Substitutions in a nanobody designed against a Thermoprotei ferredoxin

The ferredoxin target: MVKYKVSIDKDTCIGDGICISICPEVFEFDDEGKARIVEKYREEGKEYTGLVDASGELEDCLNQSEAMCPTQAIKLFKLE

The starting nanobody: QVQLVESGGGLVQAGGSLRLSCTASGRIDSIYVVAWFRQAPGKERDRVSAITWRGGITWYHDSVKGRFTISRDNAKNTVYLQMNSLKPEDTAVYYCAATVILDYSPAKPPEYWGQGTQVTVSS

The predicted pose of the binder on its target:
């Protein structure tokens, strides 16, 4: 189990939905059609920052989301 | 390559309904998201709705929420936009677009666009 801080730079997000397609457990569309963190993983009072304890398939899709984001709007920070 | 062909546009009275179709061919296994856009004369092209190719997760612009429904028929590789309670403000050329990821992650993934289909809503 690895703890991640996940952040989304809404300004660079183009709303293409790729991370949502790859990792729907963590990402969803916001009202503008850009990516946001699902409520389950949000830091208190934040929509675009979350904490995810991940292993297996969840860890894989998180890393794929960061790697495949075309504008690099998604950043993962491994906390331990 | 991915090719997209739209159909289903036409002239309809306000309050009426139309269903647009977007049929994909080619490298469809590389499609991640399909979206519908619309462009009225003299206006910018705006995104109306989107659906993830896998999982069927949808998004709607506020101006169409509750009236439009996006869906996918897996067997036909077709994405639909059901448009109900149409208003003259919905008059536009409607385009479908697919966002594709190839075997590597380019800085910007390629988007493929259909030719567009005209929707005209008379009052």
């Amino acid at each position: 189990m690895v703890k991640y801080k996940v952040s989304i730079d809404k300004d660079t997000c183009i709303g293409d939905g790729i991370c949502i397609s790859i990792c729907p457990e963590v990402f969803e569309f916001d009202d503008e059609g850009k990516a946001r963190i699902v409520e389950k993983y949000r830091e208190e009072g934040k929509e675009y920052t979350g904490l995810v304890d991940a292993s297996g398939e969840l860890e894989d899709c998180l890393n794929q989301s960061e790697a495949m984001c075309p504008t690099q709007a998604i950043k993962l920070f491994k906390l331990e | 390559q991915v090719q997209l062909v739209e159909s289903g546009g036409g002239l309809v009275q306000a309050g009426g309904s139309l269903r647009l179709s977007c049929t994909a061919s080619g490298r469809i296994d590389s499609i991640y998201v399909v979206a519908w856009f619309r462009q009225a004369p003299g206006k910018e092209r705006d995104r109306v709705s989107a659906i993830t190719w896998r999982g069927g997760i949808t998004w709607y612009h506020d101006s169409v929420k509750g009236r439009f429904t996006i869906s996918r028929d897996n067997a036909k590789n077709t994405v639909y936009l059901q448009m109900n309670s149409l208003k003259p403000e919905d008059t536009a050329v409607y385009y479908c677009a697919a966002t594709v990821i190839l075997d590597y992650s380019p800085a910007k993934p390629p988007e493929y666009w259909g030719q567009g289909t005209q929707v005209t809503v008379s009052s």

The site comprised the target's helical Ile18, Ile20, Ser21, Ile22, Gln64, Ala67 and Met68, a stretch from Glu28 to Gly33, and loop residues including Gly15 to Gly17, Pro24 and Pro70. The binder began with CDR1 near Ser21, CDR2 over Ile20 and Phe29, and CDR3 against Ile18, Met68 and Pro70. Substituted residues are always the binder's, numbered sequentially, and their contact partners are the target's. All structures and outcomes came from prediction, and real binding may differ.

The first variant combined Tyr32→Arg, Thr52→Asp and Ser105→Arg, and my reading of the prediction was much weaker binding than the start. Tyr32 had rested on Ser21 and Ile22, Thr52 on Ile20 and Ser21, and Ser105 had grazed Ala67 and Met68. No reliable pose emerged, perhaps because burying charges against these uncharged surfaces is costly.

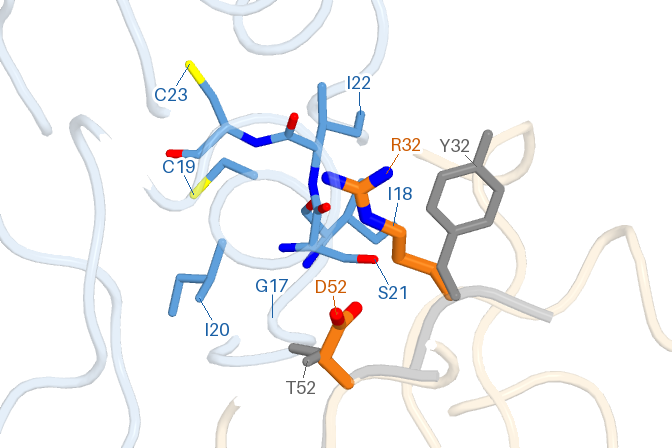
Tyr32→Arg and Thr52→Asp laid onto the earlier pose near Ile20, Ser21 and Ile22, with old side chains gray, new ones orange and target residues blue. These views use one predicted model apiece and draw its polar contacts as dashes; the text counts only contacts that most of the models share.

With Tyr32→Phe, Ile101→Arg and Pro106→Thr, predicted engagement faded. The binder docked differently: Phe32 lay against Asp60, Asn63 and Gln64, while Arg101 traded Ile18 and Met68 for a salt bridge to Asp60. The new charge may have favored leaving that nonpolar patch.

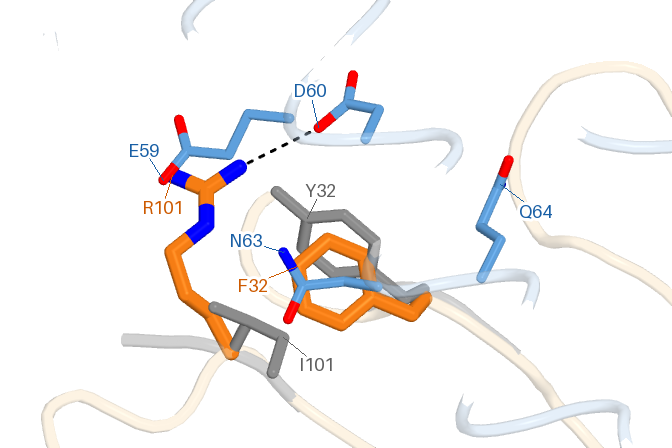
Tyr32→Phe and Ile101→Arg near the target's Asp60, Asn63 and Gln64, with the old binder laid onto the new pose.

For Tyr32→Met, Pro106→Leu and Pro109→Leu, the computed call was a gain. Met32 kept its backbone hydrogen bond to Ser21 and exchanged Ile22 for Ile18. Leu109 added Ile18 and Met68 to the proline's contact with Pro70, while Leu106 made no lasting contact. Flexible hydrophobic side chains plausibly fitted this patch better. This became the current lead.

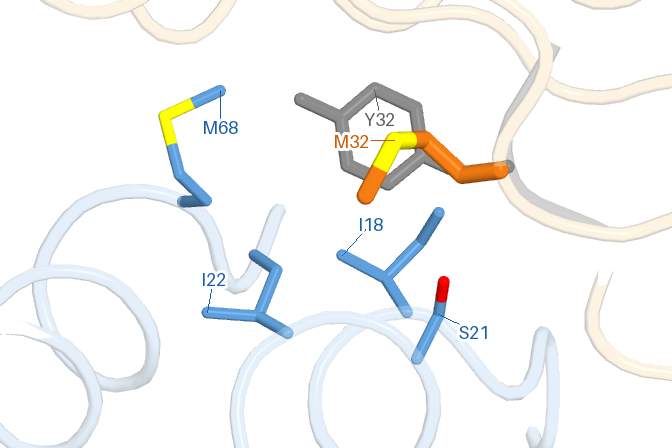
Tyr32→Met beside the target's Ile18, Ser21 and Ile22.

Once Trp59→Tyr, Asp103→Phe and Ala107→Arg were made, the binder was expected to grip far more loosely than the current lead. Trp59 had covered the target's Phe29, Glu32 and Gly33 and hydrogen-bonded to the backbone of its Asp31; the other two had only skirted Met68. Losing the broad indole was a plausible cause, but there was no dependable pose to examine.

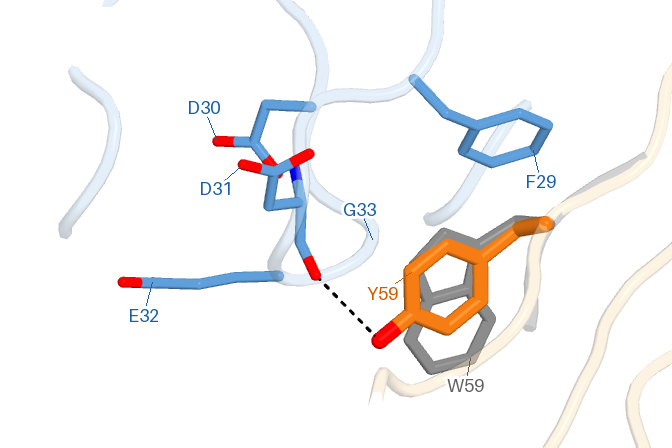
Trp59→Tyr beside the target's Phe29 to Gly33.

When the binder took on Ile57→Asp and Thr99→Lys, its predicted engagement was enhanced. Ile57 had leaned on Ile20 and Phe29; Asp57 met Glu28 and Phe29 and hydrogen-bonded to the Phe29 backbone, as a carboxylate can with an exposed amide. Lys99 retained Ile18, and the binder's Arg54 gained a bond from its backbone to Ser21. Both substitutions entered the current lead, their separate shares unknown.

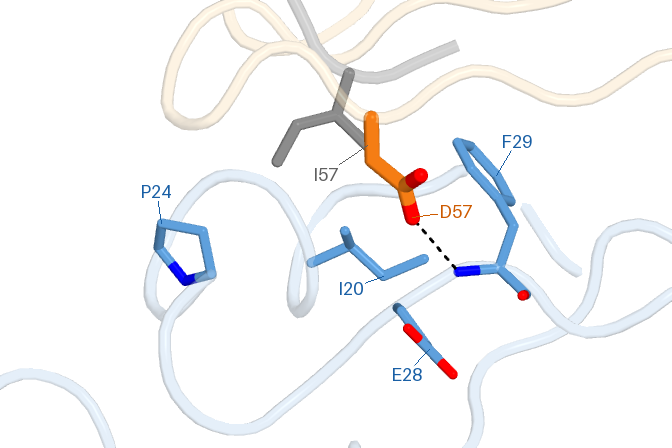
Ile57→Asp beside the target's Ile20, Glu28 and Phe29.

For Asp57→Gln, Ile101→Leu and Tyr104→Phe, the prediction suggested weaker binding. Gln57 bonded to the backbones of Phe27 and Phe29, and Phe104 kept Gln64 and Met68. Leu101, however, only brushed Met68, whereas isoleucine had also reached Ile18 and Ile22, and the binder's Arg54 left Ser21. Those losses apparently outweighed the extra hydrogen bonding.

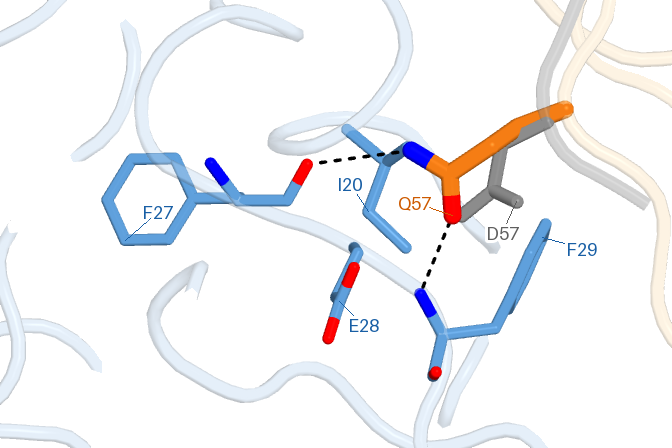
Asp57→Gln beside the target's Phe27, Glu28 and Phe29.

In the Ala50→Gly, Trp59→Phe and Leu109→Pro variant, modelled engagement fell steeply. Gly50 gave up Phe29, and Pro109 exchanged Pro70 for Ile18. Phe59 kept the target's Phe29 and Gly33 but lost its Glu32 and, lacking a ring nitrogen, the bond to its Asp31. Thinner coverage of this stretch probably contributed.

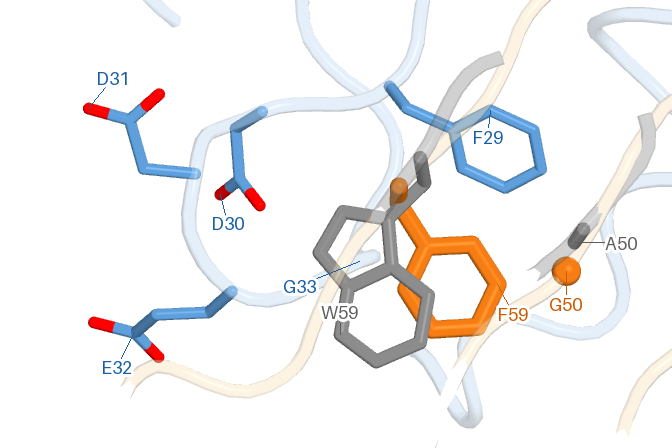
Trp59→Phe and Ala50→Gly beside the target's Phe29 to Gly33.

The computed verdict on Trp53→Met, Lys108→Leu and Pro110→Glu was a gain. Met53 preserved the bond from its backbone to Ser21, Leu108 came lightly against Met68, and Glu110, like the proline, stayed clear of the target. The contacts did not explain the improvement. All three were carried into the current lead.

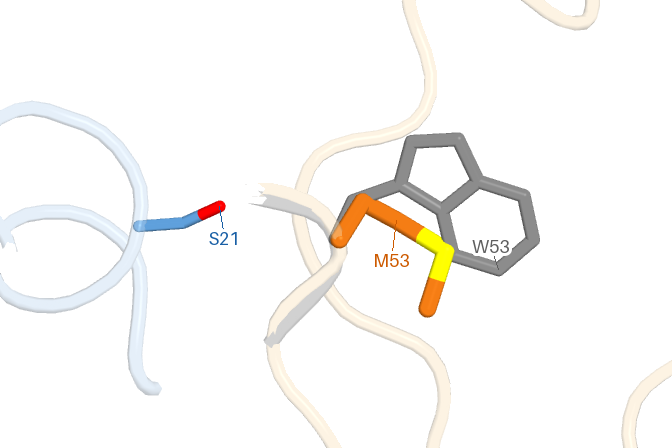
Trp53→Met beside the target's Ser21.

With Gly55→Val, Asp57→Pro and Ala107→Ile in place, the predicted grip loosened. Val55 pressed closer to Pro24 and Ile107 added Ala67, but Pro57 could not reproduce the bond to Phe29. The binder's Met53 and Arg54 also lost their backbone bonds to Ser21, suggesting that CDR2 had shifted.

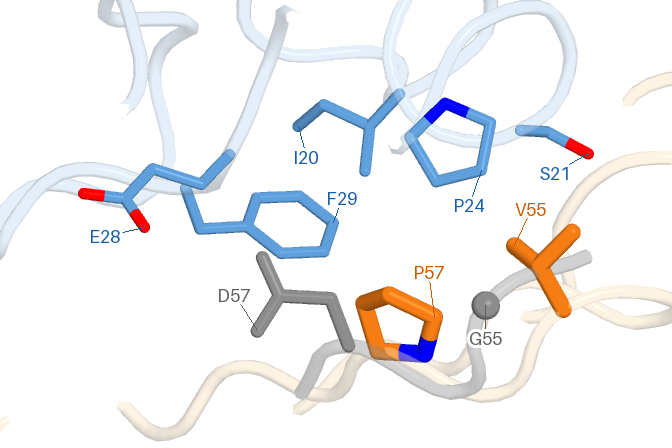
Asp57→Pro and Gly55→Val near the target's Ile20, Pro24 and Phe29.

On adopting Gly55→Asn, Ala107→His and Leu109→Ile, the binder's expected engagement was impaired. Asn55 settled against Pro24 and His107 reached Ala67, while Ile109 swapped Pro70 for Ile18. The binder's Met53 again lost its bond to Ser21, and the added bulk apparently did not compensate.

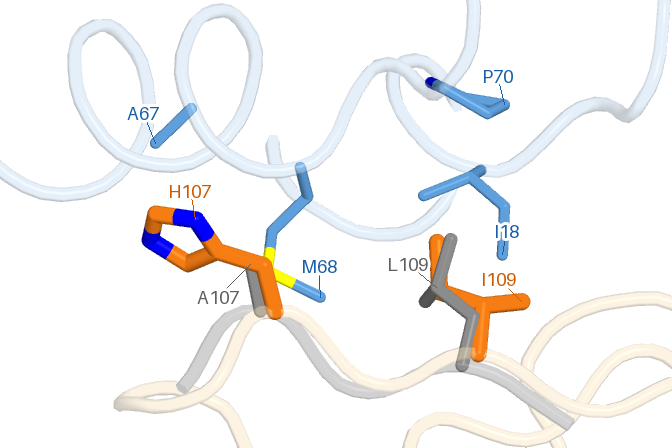
Leu109→Ile and Ala107→His near the target's Ile18, Ala67, Met68 and Pro70.

I took the prediction for Met32→Tyr, Thr58→Val and Leu109→Arg to mean much weaker binding. Tyr32 left Ile22 and hydrogen-bonded to Asp16, Arg109 bonded to the Met68 backbone, and Val58 stayed marginal. The binder's Lys99 even formed a salt bridge with Asp16. Yet its Met53 and Arg54 both lost their backbone bonds to Ser21, which may have mattered more.

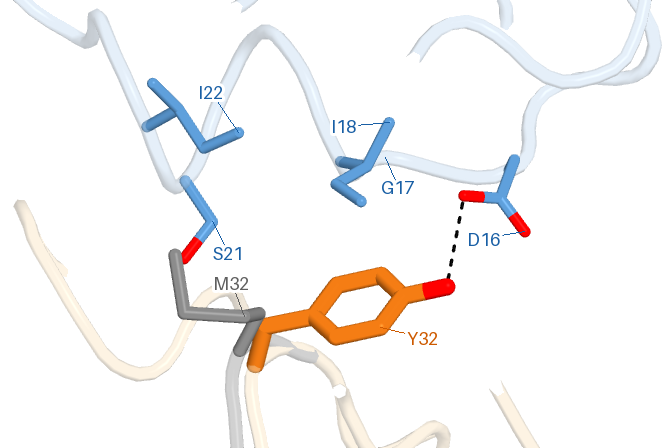
Met32→Tyr beside the target's Asp16, Ile18, Ser21 and Ile22.

With Gly55→Leu, Thr58→Met and Trp59→Arg, predicted engagement dropped sharply. No trustworthy pose was found. Gly55 and Thr58 had been peripheral, so I suspected the loss of the tryptophan over Phe29, although arginine might have seemed suited to the acidic target residues nearby.

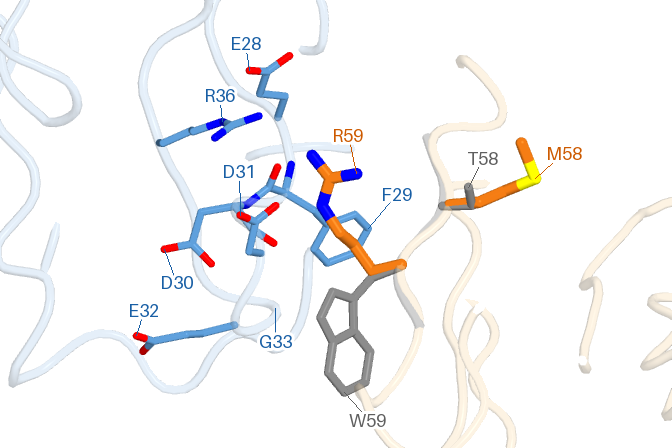
Trp59→Arg and Thr58→Met laid onto the earlier pose near the target's Glu28 to Gly33.

The modelled result for Ile31→Asp, Arg54→Lys and Tyr104→Leu was a large loss. The binder's new Asp31 hydrogen-bonded to Ser21, and Leu104 moved from Gln64 to Ile22 and Met68. Lys54, though still positive, held neither of arginine's bonds to Ser21 and Ile22, and the binder's Met32 lost Ile18 and Ser21. The hold on this helix seemed to have unravelled.

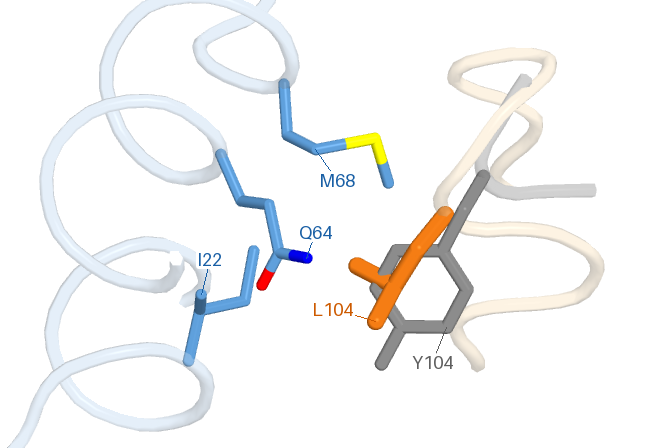
Tyr104→Leu among the target's Ile22, Gln64 and Met68.

After Met32→Asn, Val33→Thr and Ala107→Val, the binder was predicted to hold less tightly. Asn32 added a hydrogen bond to Ser21 but surrendered methionine's nonpolar contacts with Ile18 and Ile22. Thr33 bonded to the Asp16 backbone, and Val107 remained on Met68. The binder's Met53 and Arg54 lost their bonds to Ser21, so the new polar contacts looked a poor exchange.

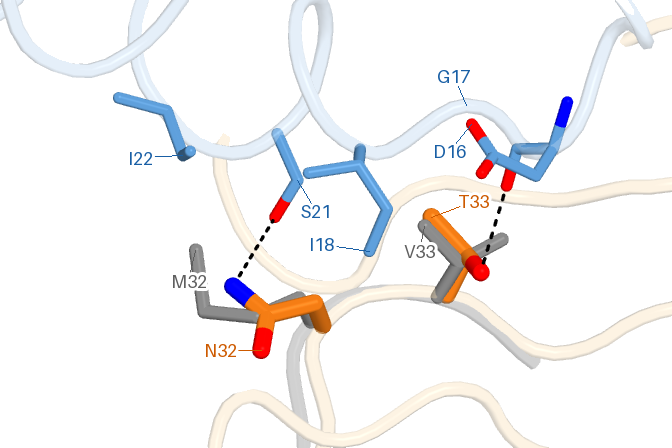
Met32→Asn and Val33→Thr near the target's Asp16, Ile18, Ser21 and Ile22.

Given Gly55→Leu, Asp57→Gly and Trp59→His, computed engagement was severely impaired. Leu55 met Pro24, and His59 kept tryptophan's partners while adding a bond to the target's Gly33 backbone. Gly57, however, lost Glu28 and the bond to Phe29, and the binder's Met53 and Arg54 no longer bonded to Ser21. Histidine was therefore not clearly to blame.

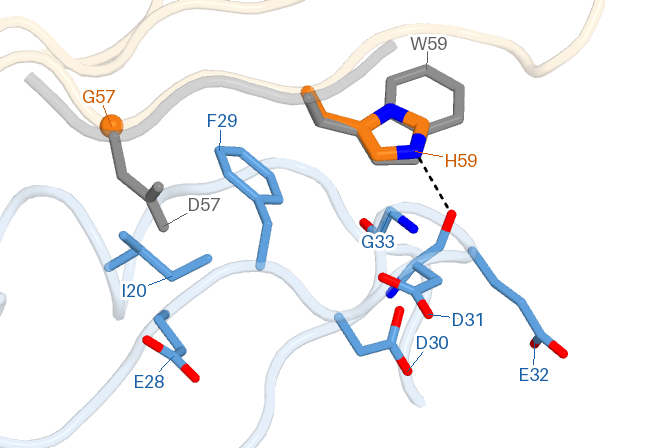
Trp59→His and Asp57→Gly beside the target's Glu28 to Gly33.

My reading of the model for Val33→Thr, Ile101→Trp and Asp103→Met was much weaker binding. Thr33 again bonded to Asp16, Met103 had no stable partner, and Trp101 kept Met68 but lost Ile22. The binder's Tyr104 left Gln64, and its Met53 and Arg54 lost their Ser21 bonds, perhaps because the indole was too bulky.

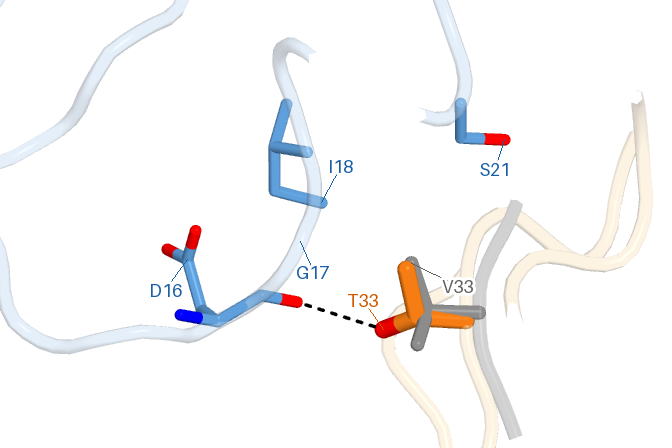
Val33→Thr beside the target's Asp16 and Gly17.

In the Arg54→Ser, Ile101→Phe and Tyr104→Gln variant, predicted engagement faded markedly. Ser54 bonded to the Ser21 backbone but lacked arginine's reach to Ile22. Phe101 also missed Ile22, and Gln104 let go of Gln64. Contact had thinned along both helices, which probably explained the decline.

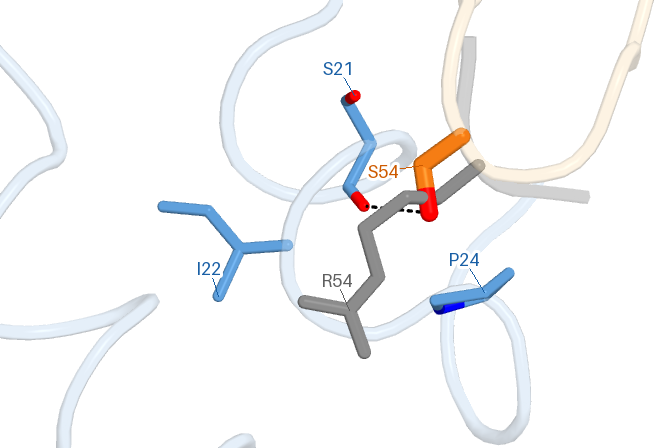
Arg54→Ser beside the target's Ser21 and Ile22.

The best design overall carried Tyr32→Met, Trp53→Met, Ile57→Asp, Thr99→Lys, Pro106→Leu, Lys108→Leu, Pro109→Leu and Pro110→Glu. It was predicted to bind far better than the start, with a confidently modelled interface.

Its sequence: QVQLVESGGGLVQAGGSLRLSCTASGRIDSIMVVAWFRQAPGKERDRVSAITMRGGDTWYHDSVKGRFTISRDNAKNTVYLQMNSLKPEDTAVYYCAAKVILDYSLALLEEYWGQGTQVTVSS

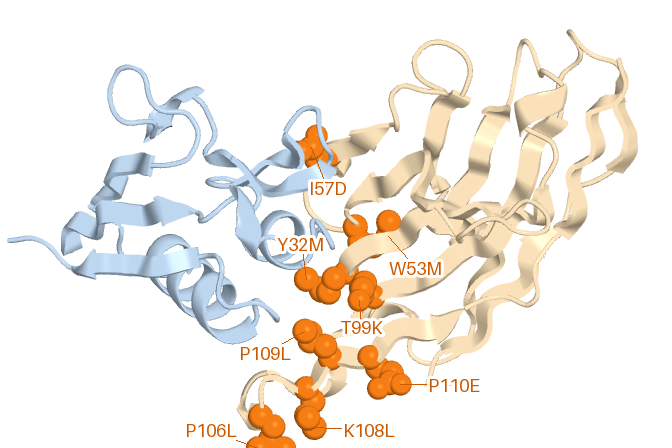
The final complex, with the target pale blue, the binder pale orange and side chains that differ from the start as orange spheres.

Because substitutions always came in groups, preferences at single positions remain inferences. The predictions favored a binder whose backbone at positions 32, 53 and 54 hydrogen-bonded to the target's Ser21, with Arg54 also reaching the Ile22 backbone. Along the target's Glu28 to Gly33, they favored a short hydrogen-bond acceptor, Asp57, and a broad aromatic donor, Trp59. The nonpolar surface of Ile18, Ile22, Met68 and Pro70 suited the binder's medium-sized hydrophobic Met32, Ile101 and Leu109. Its Arg47 bonded to the target's Gly15 and Gly33 backbones, Lys99 ended up beside Asp16, and Tyr104 lay against Gln64.

The predictions argued against replacing Trp59 or Gly55, putting aromatic or charged side chains at 101, enlarging Ala107, and collecting new polar contacts at the expense of the backbone bonds to the target's Ser21.